# Fitting a minibinder to a bacterial Fido domain-containing protein

A proline near the start of a target helix lay where two binder helices met the surface, its ring touched by side chains from both. The target was a bacterial Fido domain-containing protein, and its partner was an 87-residue minibinder.

Target sequence: MKTIHTLTVPDMMWVNAQVCGGQQPWDYATLEEAVFNQYAHGGNHDLAGQAARFLIGFGKLRPFKMGNEATAFVGLVAFLAMNGKGLHLEDADAAAWVENLMAEQAHDGAKAKIEVILEEHGQHGHYGVPDVQGILREALATYPKAVSELKAKGHVAAIA

Starting binder: DEVEELIKALETTDDEYIILRLLQQLYRIAPERKEKNGGSDEEDEEDYERIRKFVKELMYSYGEGESLSEDDIKKLIDLMKRYLENQ

Backbone model:
Amino acid sequence: MKTIHTLTVPDMMWVNAQVCGGQQPWDYATLEEAVFNQYAHGGNHDLAGQAARFLIGFGKLRPFKMGNEATAFVGLVAFLAMNGKGLHLEDADAAAWVENLMAEQAHDGAKAKIEVILEEHGQHGHYGVPDVQGILREALATYPKAVSELKAKGHVAAIA
Amino acid sequence: DEVEELIKALETTDDEYIILRLLQQLYRIAPERKEKNGGSDEEDEEDYERIRKFVKELMYSYGEGESLSEDDIKKLIDLMKRYLENQ
């Protein structure tokens, strides 16, 4: 039986600090809930569904003061990579794609959009233990424009 | 056994980042494992709340740039083991 590898609270704290160029204020209970959206719910063990719940939930919960959209996207890429999957998605298109998914608000719609571009990713960590920090760094390196755009739009976001 | 593997990993690493990863994984599955082993009573609920508070404090300390105490980690591991073994 294959184990699903997941991100943790420290993983997401690290990502947010990288995206924002420094530690941002954050709420533990909210971040814990956002991270737990990676886990299977209701008996379904579906990687695309778990990824969709994570991304949408992160966008709704907004556990960090700033950079939540970019942080969630990097987390999404890493979550999939830890489990042997990638996205057929160019850096230039990724910010718009993420915004479209987060606007869905509906789990099934977001899941479907992930599924149609999901692909095999040939990289694994050492057997049984993924190289999570390496995977996170690779995700950041793959999507620098997307991260920058998502962070910038987050700062211009609508009134709370 | 997932719990035993996590506990062994926690006891054999001194990398703070990996420790926090393992603690979150163990903390997540502990209530589920306890329920399968016969459920929990009032003392178990109090112990879990102590574990929850302890995990939260460690995560906050790490987020503020503080080093994790080996004694605190050992106390948390022992508390988690007791919670899962409690009869």

Binder helix 2 ran from that proline, P10, to the target's F36 and Y39, while helix 3 covered target W26 and Y28. Each candidate was made from, and compared with, the best design so far, called the template. None was made or assayed; all structures and outcomes were computed.

## Helix 2 and the target's aromatic residues

The first mutation, Y17K, replaced a tyrosine that touched target P10 and Q133 and hydrogen-bonded to D11. Predicted binding was weaker. The variant could not be placed reliably, so a preference for a ring here was only an inference.

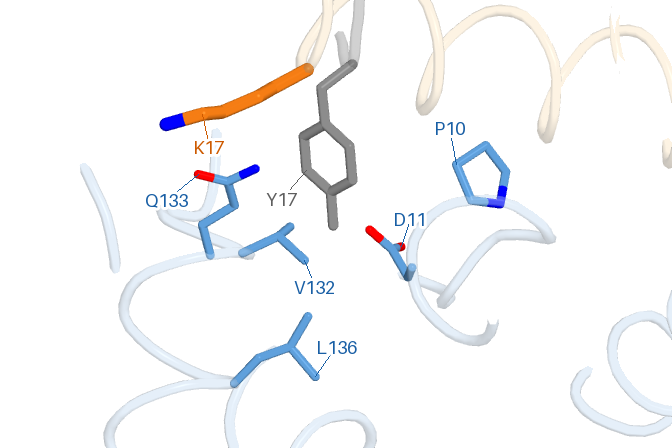
Y17K overlaid on the template's pose, with the old side chain gray, the new one orange, and target residues including P10, D11 and Q133 blue. Each close-up shows one of several predicted models, with close polar atoms joined by dashes; a bond that most other predictions lack is treated as absent in the text.

P31K changed a helix 2 proline that had no consistent contact with the target. This candidate ranked better and became the template. The lysine lay against target F36, although binder R52 lost its salt bridge to target E32. The added contact may have helped, as may removing a residue that disrupts helices.

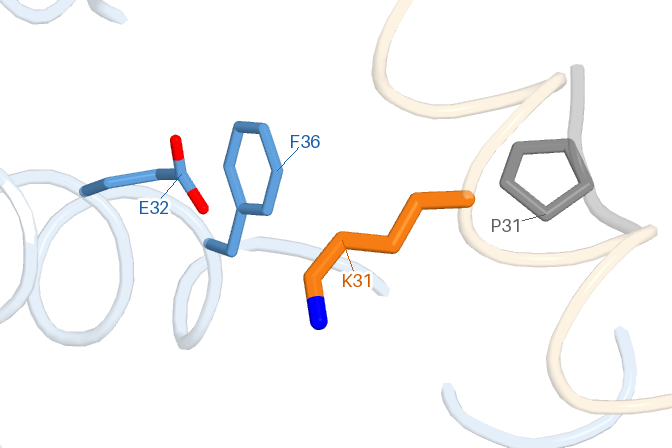
P31K beside target E32 and F36, with the old binder overlaid on the new pose.

On helix 3, Y60F removed the hydroxyl from a tyrosine resting against target W26. The ranking hardly moved, and the template stayed. The phenylalanine touched target V9, M13, W26 and Y28, but the binder shifted and its Y17 traded target D11 and Q133 for other partners, perhaps offsetting any gain.

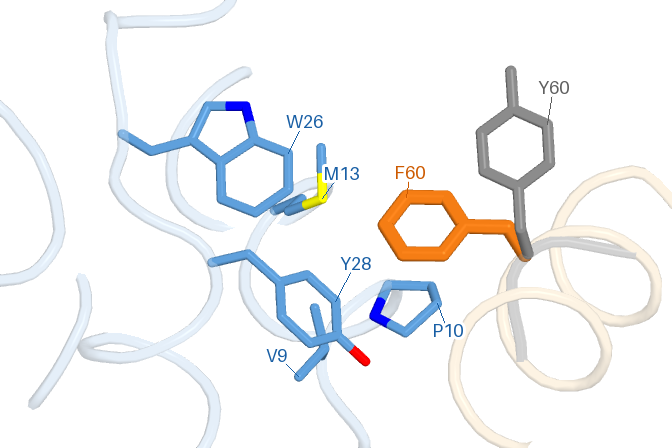
Y60F among target V9, M13, W26 and Y28, with the old binder overlaid on the new pose.

Y17F and R28L came together, replacing the tyrosine bonded to target D11 and an arginine lying across target F36 and Y39. Predicted binding was far stronger, and both entered the template. F17 gave up the hydrogen bond and touched target P10, W14 and Q133, while L28 kept the arginine's aromatic partners. Nonpolar side chains plausibly suited these patches, but neither mutation was tried alone.

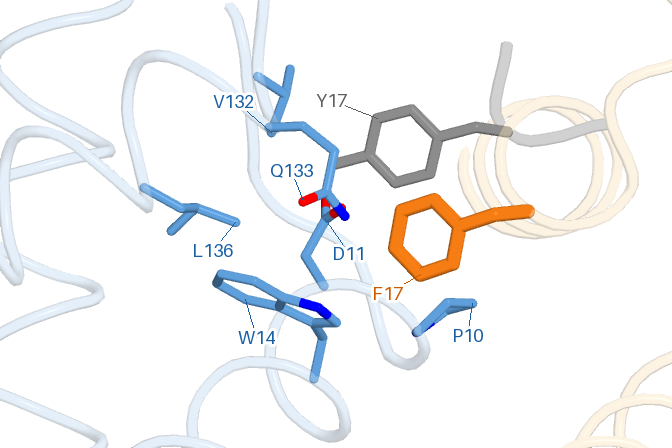
Y17F near target P10, D11, W14 and Q133.

## Around target F36 and Y39

The next candidate combined E32L and E35K. Both binder glutamates had touched target F36, and the one at position 32 also met Y39 and hydrogen-bonded to the backbone of H41. The pair ranked about the same and was not kept. L32 retained both rings and K35 bonded to target H41, possibly compensating for the lost backbone bond.

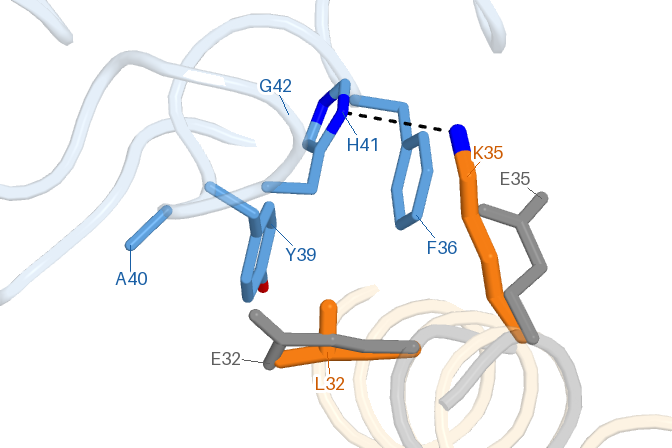
E32L and E35K beside target F36, Y39 and H41.

Y27F and L28M altered a tyrosine hydrogen-bonded to target E32 and the leucine against target F36 and Y39. With predicted binding little changed, the template stood. F27 lost the bond, while M28 additionally reached target E32 and V35, so loss and gain may have balanced.

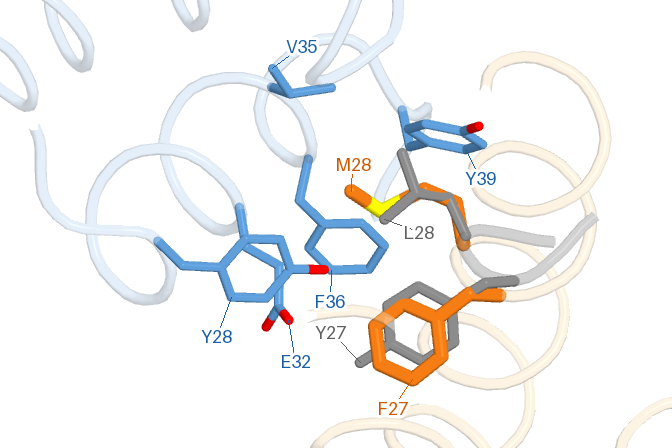
Y27F and L28M near target E32, V35, F36 and Y39.

I29V and E35D shortened an isoleucine that grazed target Y39 and a glutamate resting on target F36. The candidate ranked far worse. V29 had no lasting contact, and D35 only brushed F36. These small losses did not explain so large a drop, though both replacements generally favor helices less.

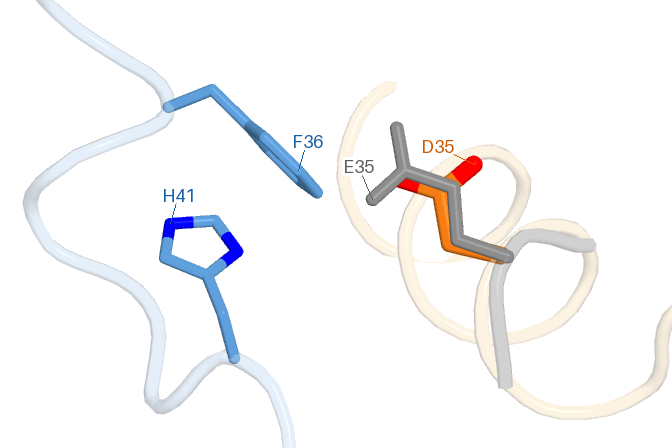
E35D beside target F36 and H41.

## Helix 3 and target Y28

R52F put a ring in place of an arginine that no longer held a consistent target contact. Predicted binding weakened, even though F52 met target Y28 and E32. Removing a positive charge near that acidic residue may have cost more than the ring supplied.

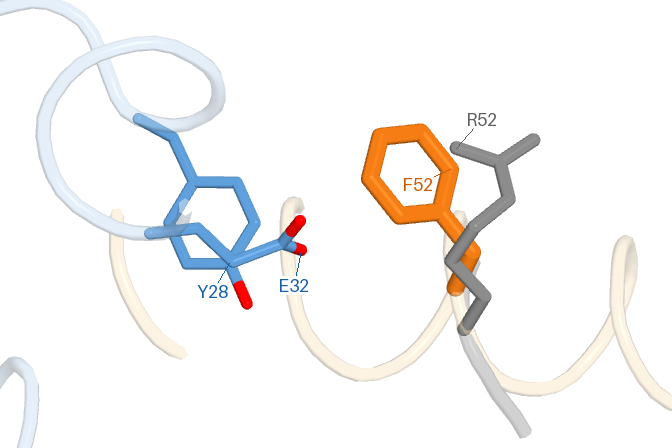
R52F beside target Y28 and E32.

K56G removed a side chain that lay along target Y28. It ranked worse. Glycine scarcely reached the ring, and its flexibility probably also loosened helix 3.

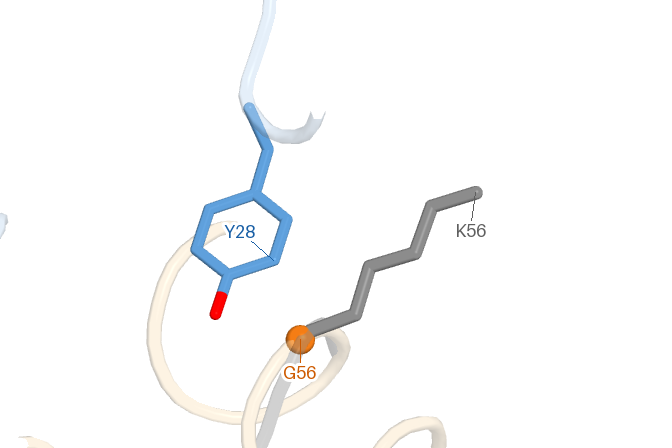
K56G beside target Y28.

## Along the face of helix 2

E32L returned alone, replacing the binder glutamate that touched target F36 and Y39 and bonded to the H41 backbone. Predicted binding was essentially unchanged, and the glutamate stayed. Leucine kept both ring contacts, suggesting that the hydrogen bond was dispensable.

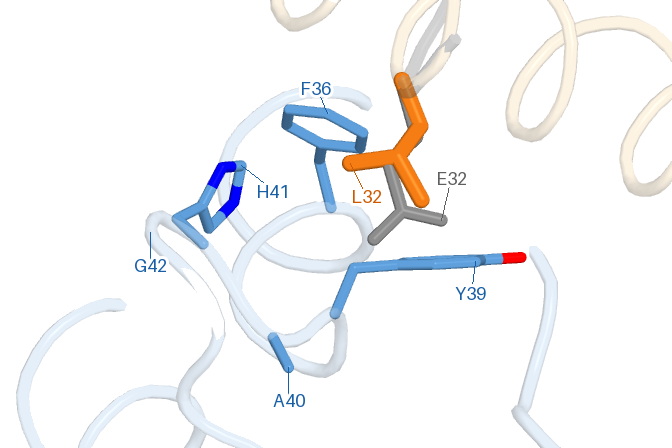
E32L near target F36, Y39 and H41.

Q24Y was paired with Y27N. The glutamine had touched target T8, V9 and P10 and bonded to Y28, while the tyrosine had bonded to target E32. Predicted binding became far weaker. Both bonds vanished, binder L28 left target Y39, and binder K31 lost target E32 and F36. A bulky ring at 24 might have displaced the helix, but the shorter residue at 27 could also have been responsible.

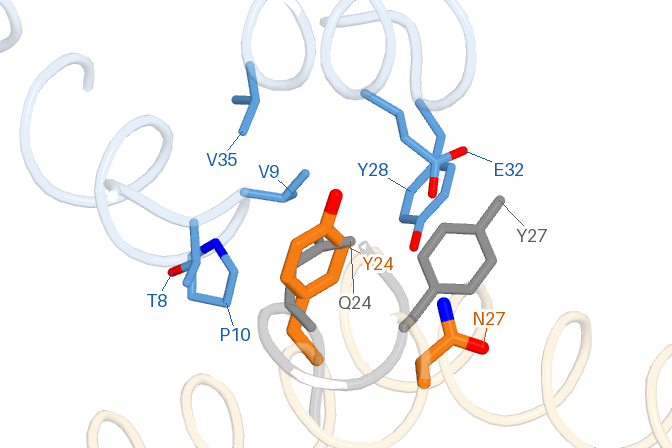
Q24Y and Y27N among target T8, V9, P10, Y28 and E32.

Q24S and E35K changed that same glutamine and the glutamate on target F36. This candidate ranked better and took over as the template. S24 touched target T8 and P10 and hydrogen-bonded to the V9 backbone, while K35 stayed against F36. A close fit by the small serine was a plausible cause, since E35K had appeared in a neutral pair, but Q24S was never isolated.

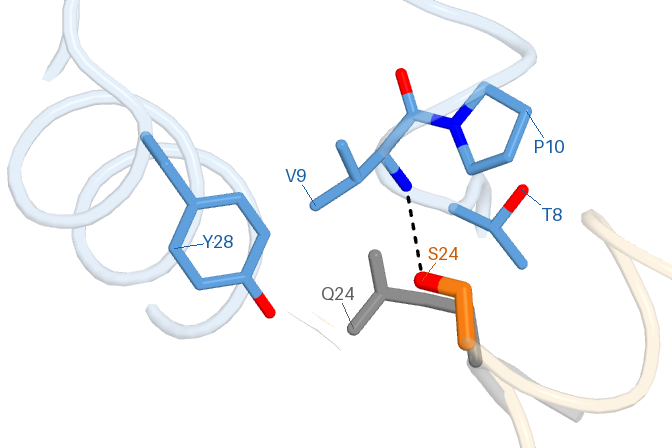
Q24S near target T8, V9, P10 and Y28.

## Helices 3 and 4

E64D and M80I changed residues in helices 3 and 4, neither in regular contact with the target. The ranking was similar, and neither was retained. Their replacements also stayed off the interface, which probably explained the result.

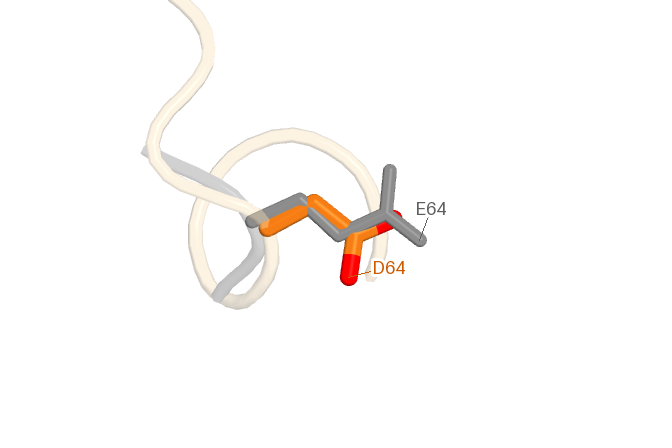
E64D, with no target residue near enough to draw.

R52F and K56G were then combined, replacing an arginine that grazed target E32 and the lysine along target Y28. Predicted binding was weaker, as it had been for each separately. F52 touched target Y28 and A29, but apparently could not make up for the lost charges and lysine contact.

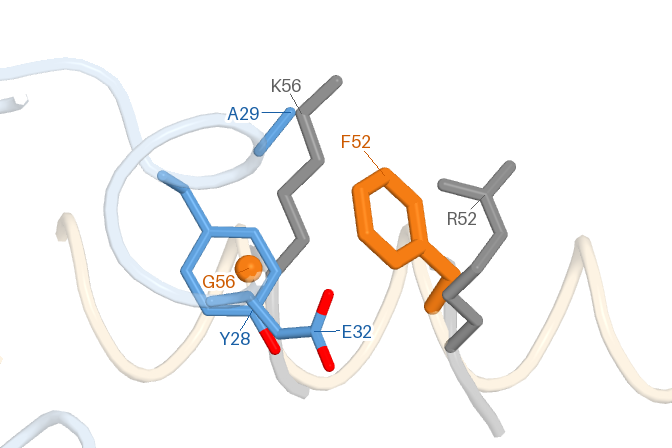
R52F and K56G beside target Y28, A29 and E32.

Another candidate joined R52F, again near target E32, with Y60K. The tyrosine had rested against target W26 and Y28 and bonded to the Y28 backbone. This pair ranked far worse. F52 met Y28, K60 only skimmed W26, and helix 2 lost hydrogen bonds to target E32 and H41. Disturbing two positions around Y28 may have unsettled the wider interface.

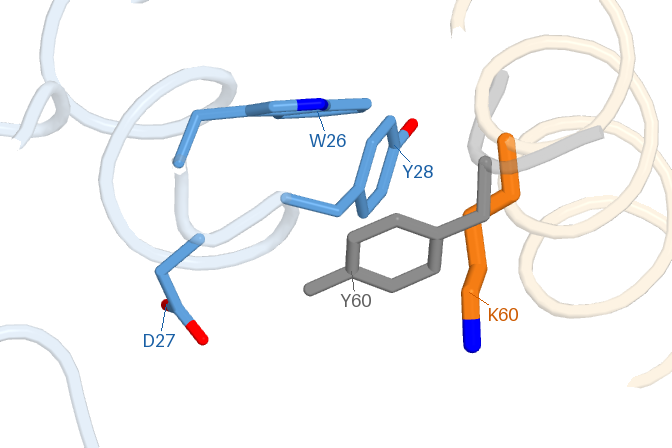
Y60K near target W26, D27 and Y28.

## Around target P10 and W26

L20A and Y60K replaced a leucine on target P10 and the tyrosine on target W26 and Y28. Predicted binding held about level, leaving the template in place. A20 still touched P10, while K60 made only glancing contact with the rings. New hydrogen bonds from binder Q25 to target T6 and Y39 may have compensated; Y60 was evidently not essential in this setting.

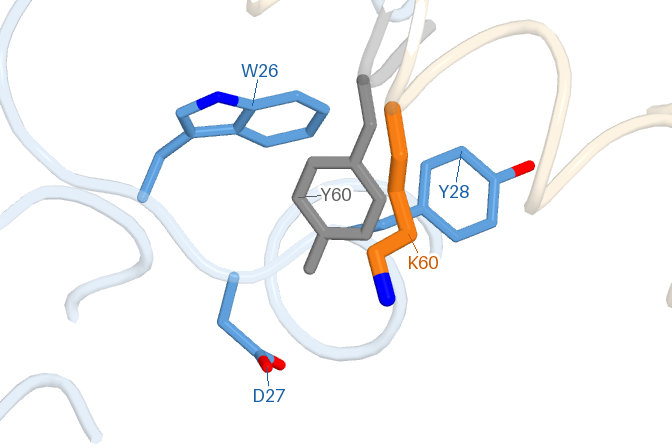
Y60K beside target W26, D27 and Y28.

L20A alone trimmed the leucine against target P10. It ranked alongside the template and was not adopted. Alanine preserved that contact, although binder F17 lost target W14, so a methyl group seemed sufficient here.

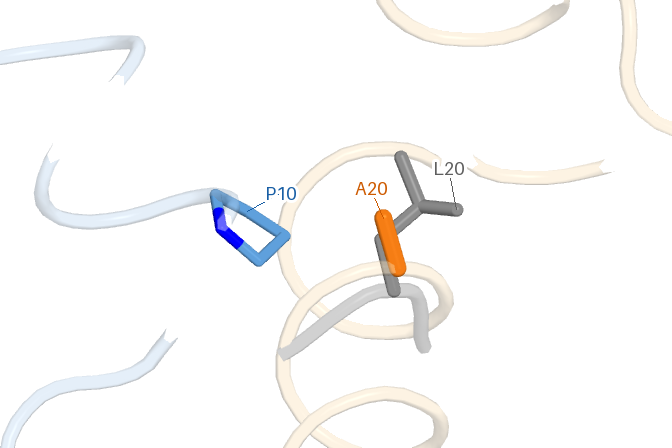
L20A beside target P10.

L6A, at a helix 1 leucine outside the interface, was combined with L20A at the target P10 contact. Predicted binding showed no clear change, and the template remained. A6 stayed off the target and A20 still reached P10, suggesting that neither leucine's bulk was needed.

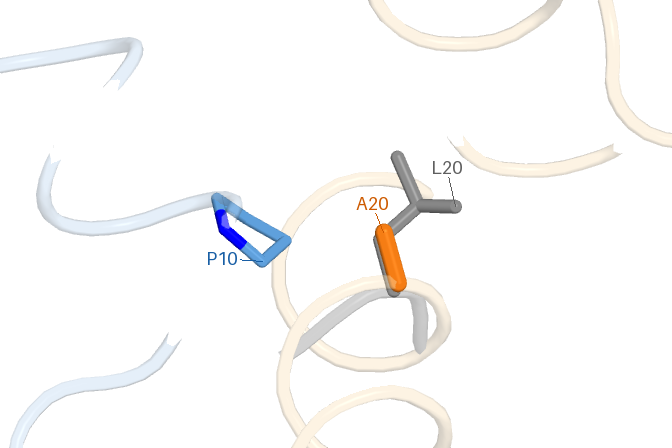
L20A with target P10.

## The interface as a whole

The best design carried Y17F, Q24S, R28L, P31K and E35K. Its interface was confidently modelled, and its predicted binding was far stronger than the starting binder's.

Final binder: DEVEELIKALETTDDEFIILRLLSQLYLIAKERKKKNGGSDEEDEEDYERIRKFVKELMYSYGEGESLSEDDIKKLIDLMKRYLENQ

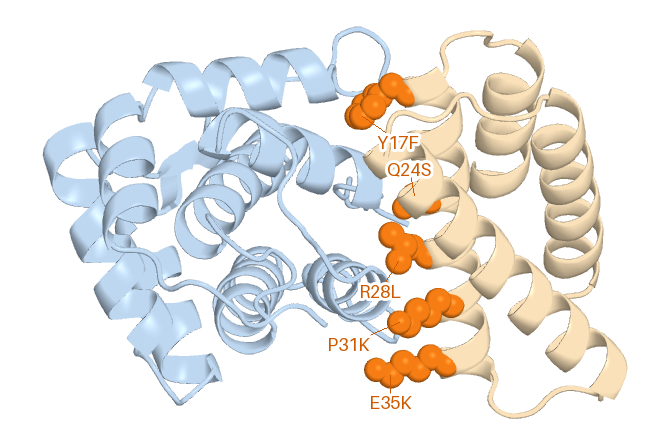
The final complex, with the target pale blue, the binder pale orange and the mutated side chains as orange spheres.

The predictions favored an interface carried largely by helix 2. Around target P10, that meant a nonpolar ring at binder position 17, leucine or alanine at 20, and a small hydrogen-bonding residue at 24. Toward target F36 and Y39, it meant leucine or methionine at 28 and lysine at 31, whose chain touched F36 while its charge paired with target E32 and E33. The preferences at 17, 24 and 28 rested on paired mutations. On helix 3, lysine at 56 suited target Y28. Binder R21, salt-bridged to target D11, and binder M59, against target V9, P10 and Y28, were never varied.

The predictions disfavored lysine at 17, phenylalanine at 52 and glycine at 56, and most strongly the pairs I29V with E35D, Q24Y with Y27N, and R52F with Y60K.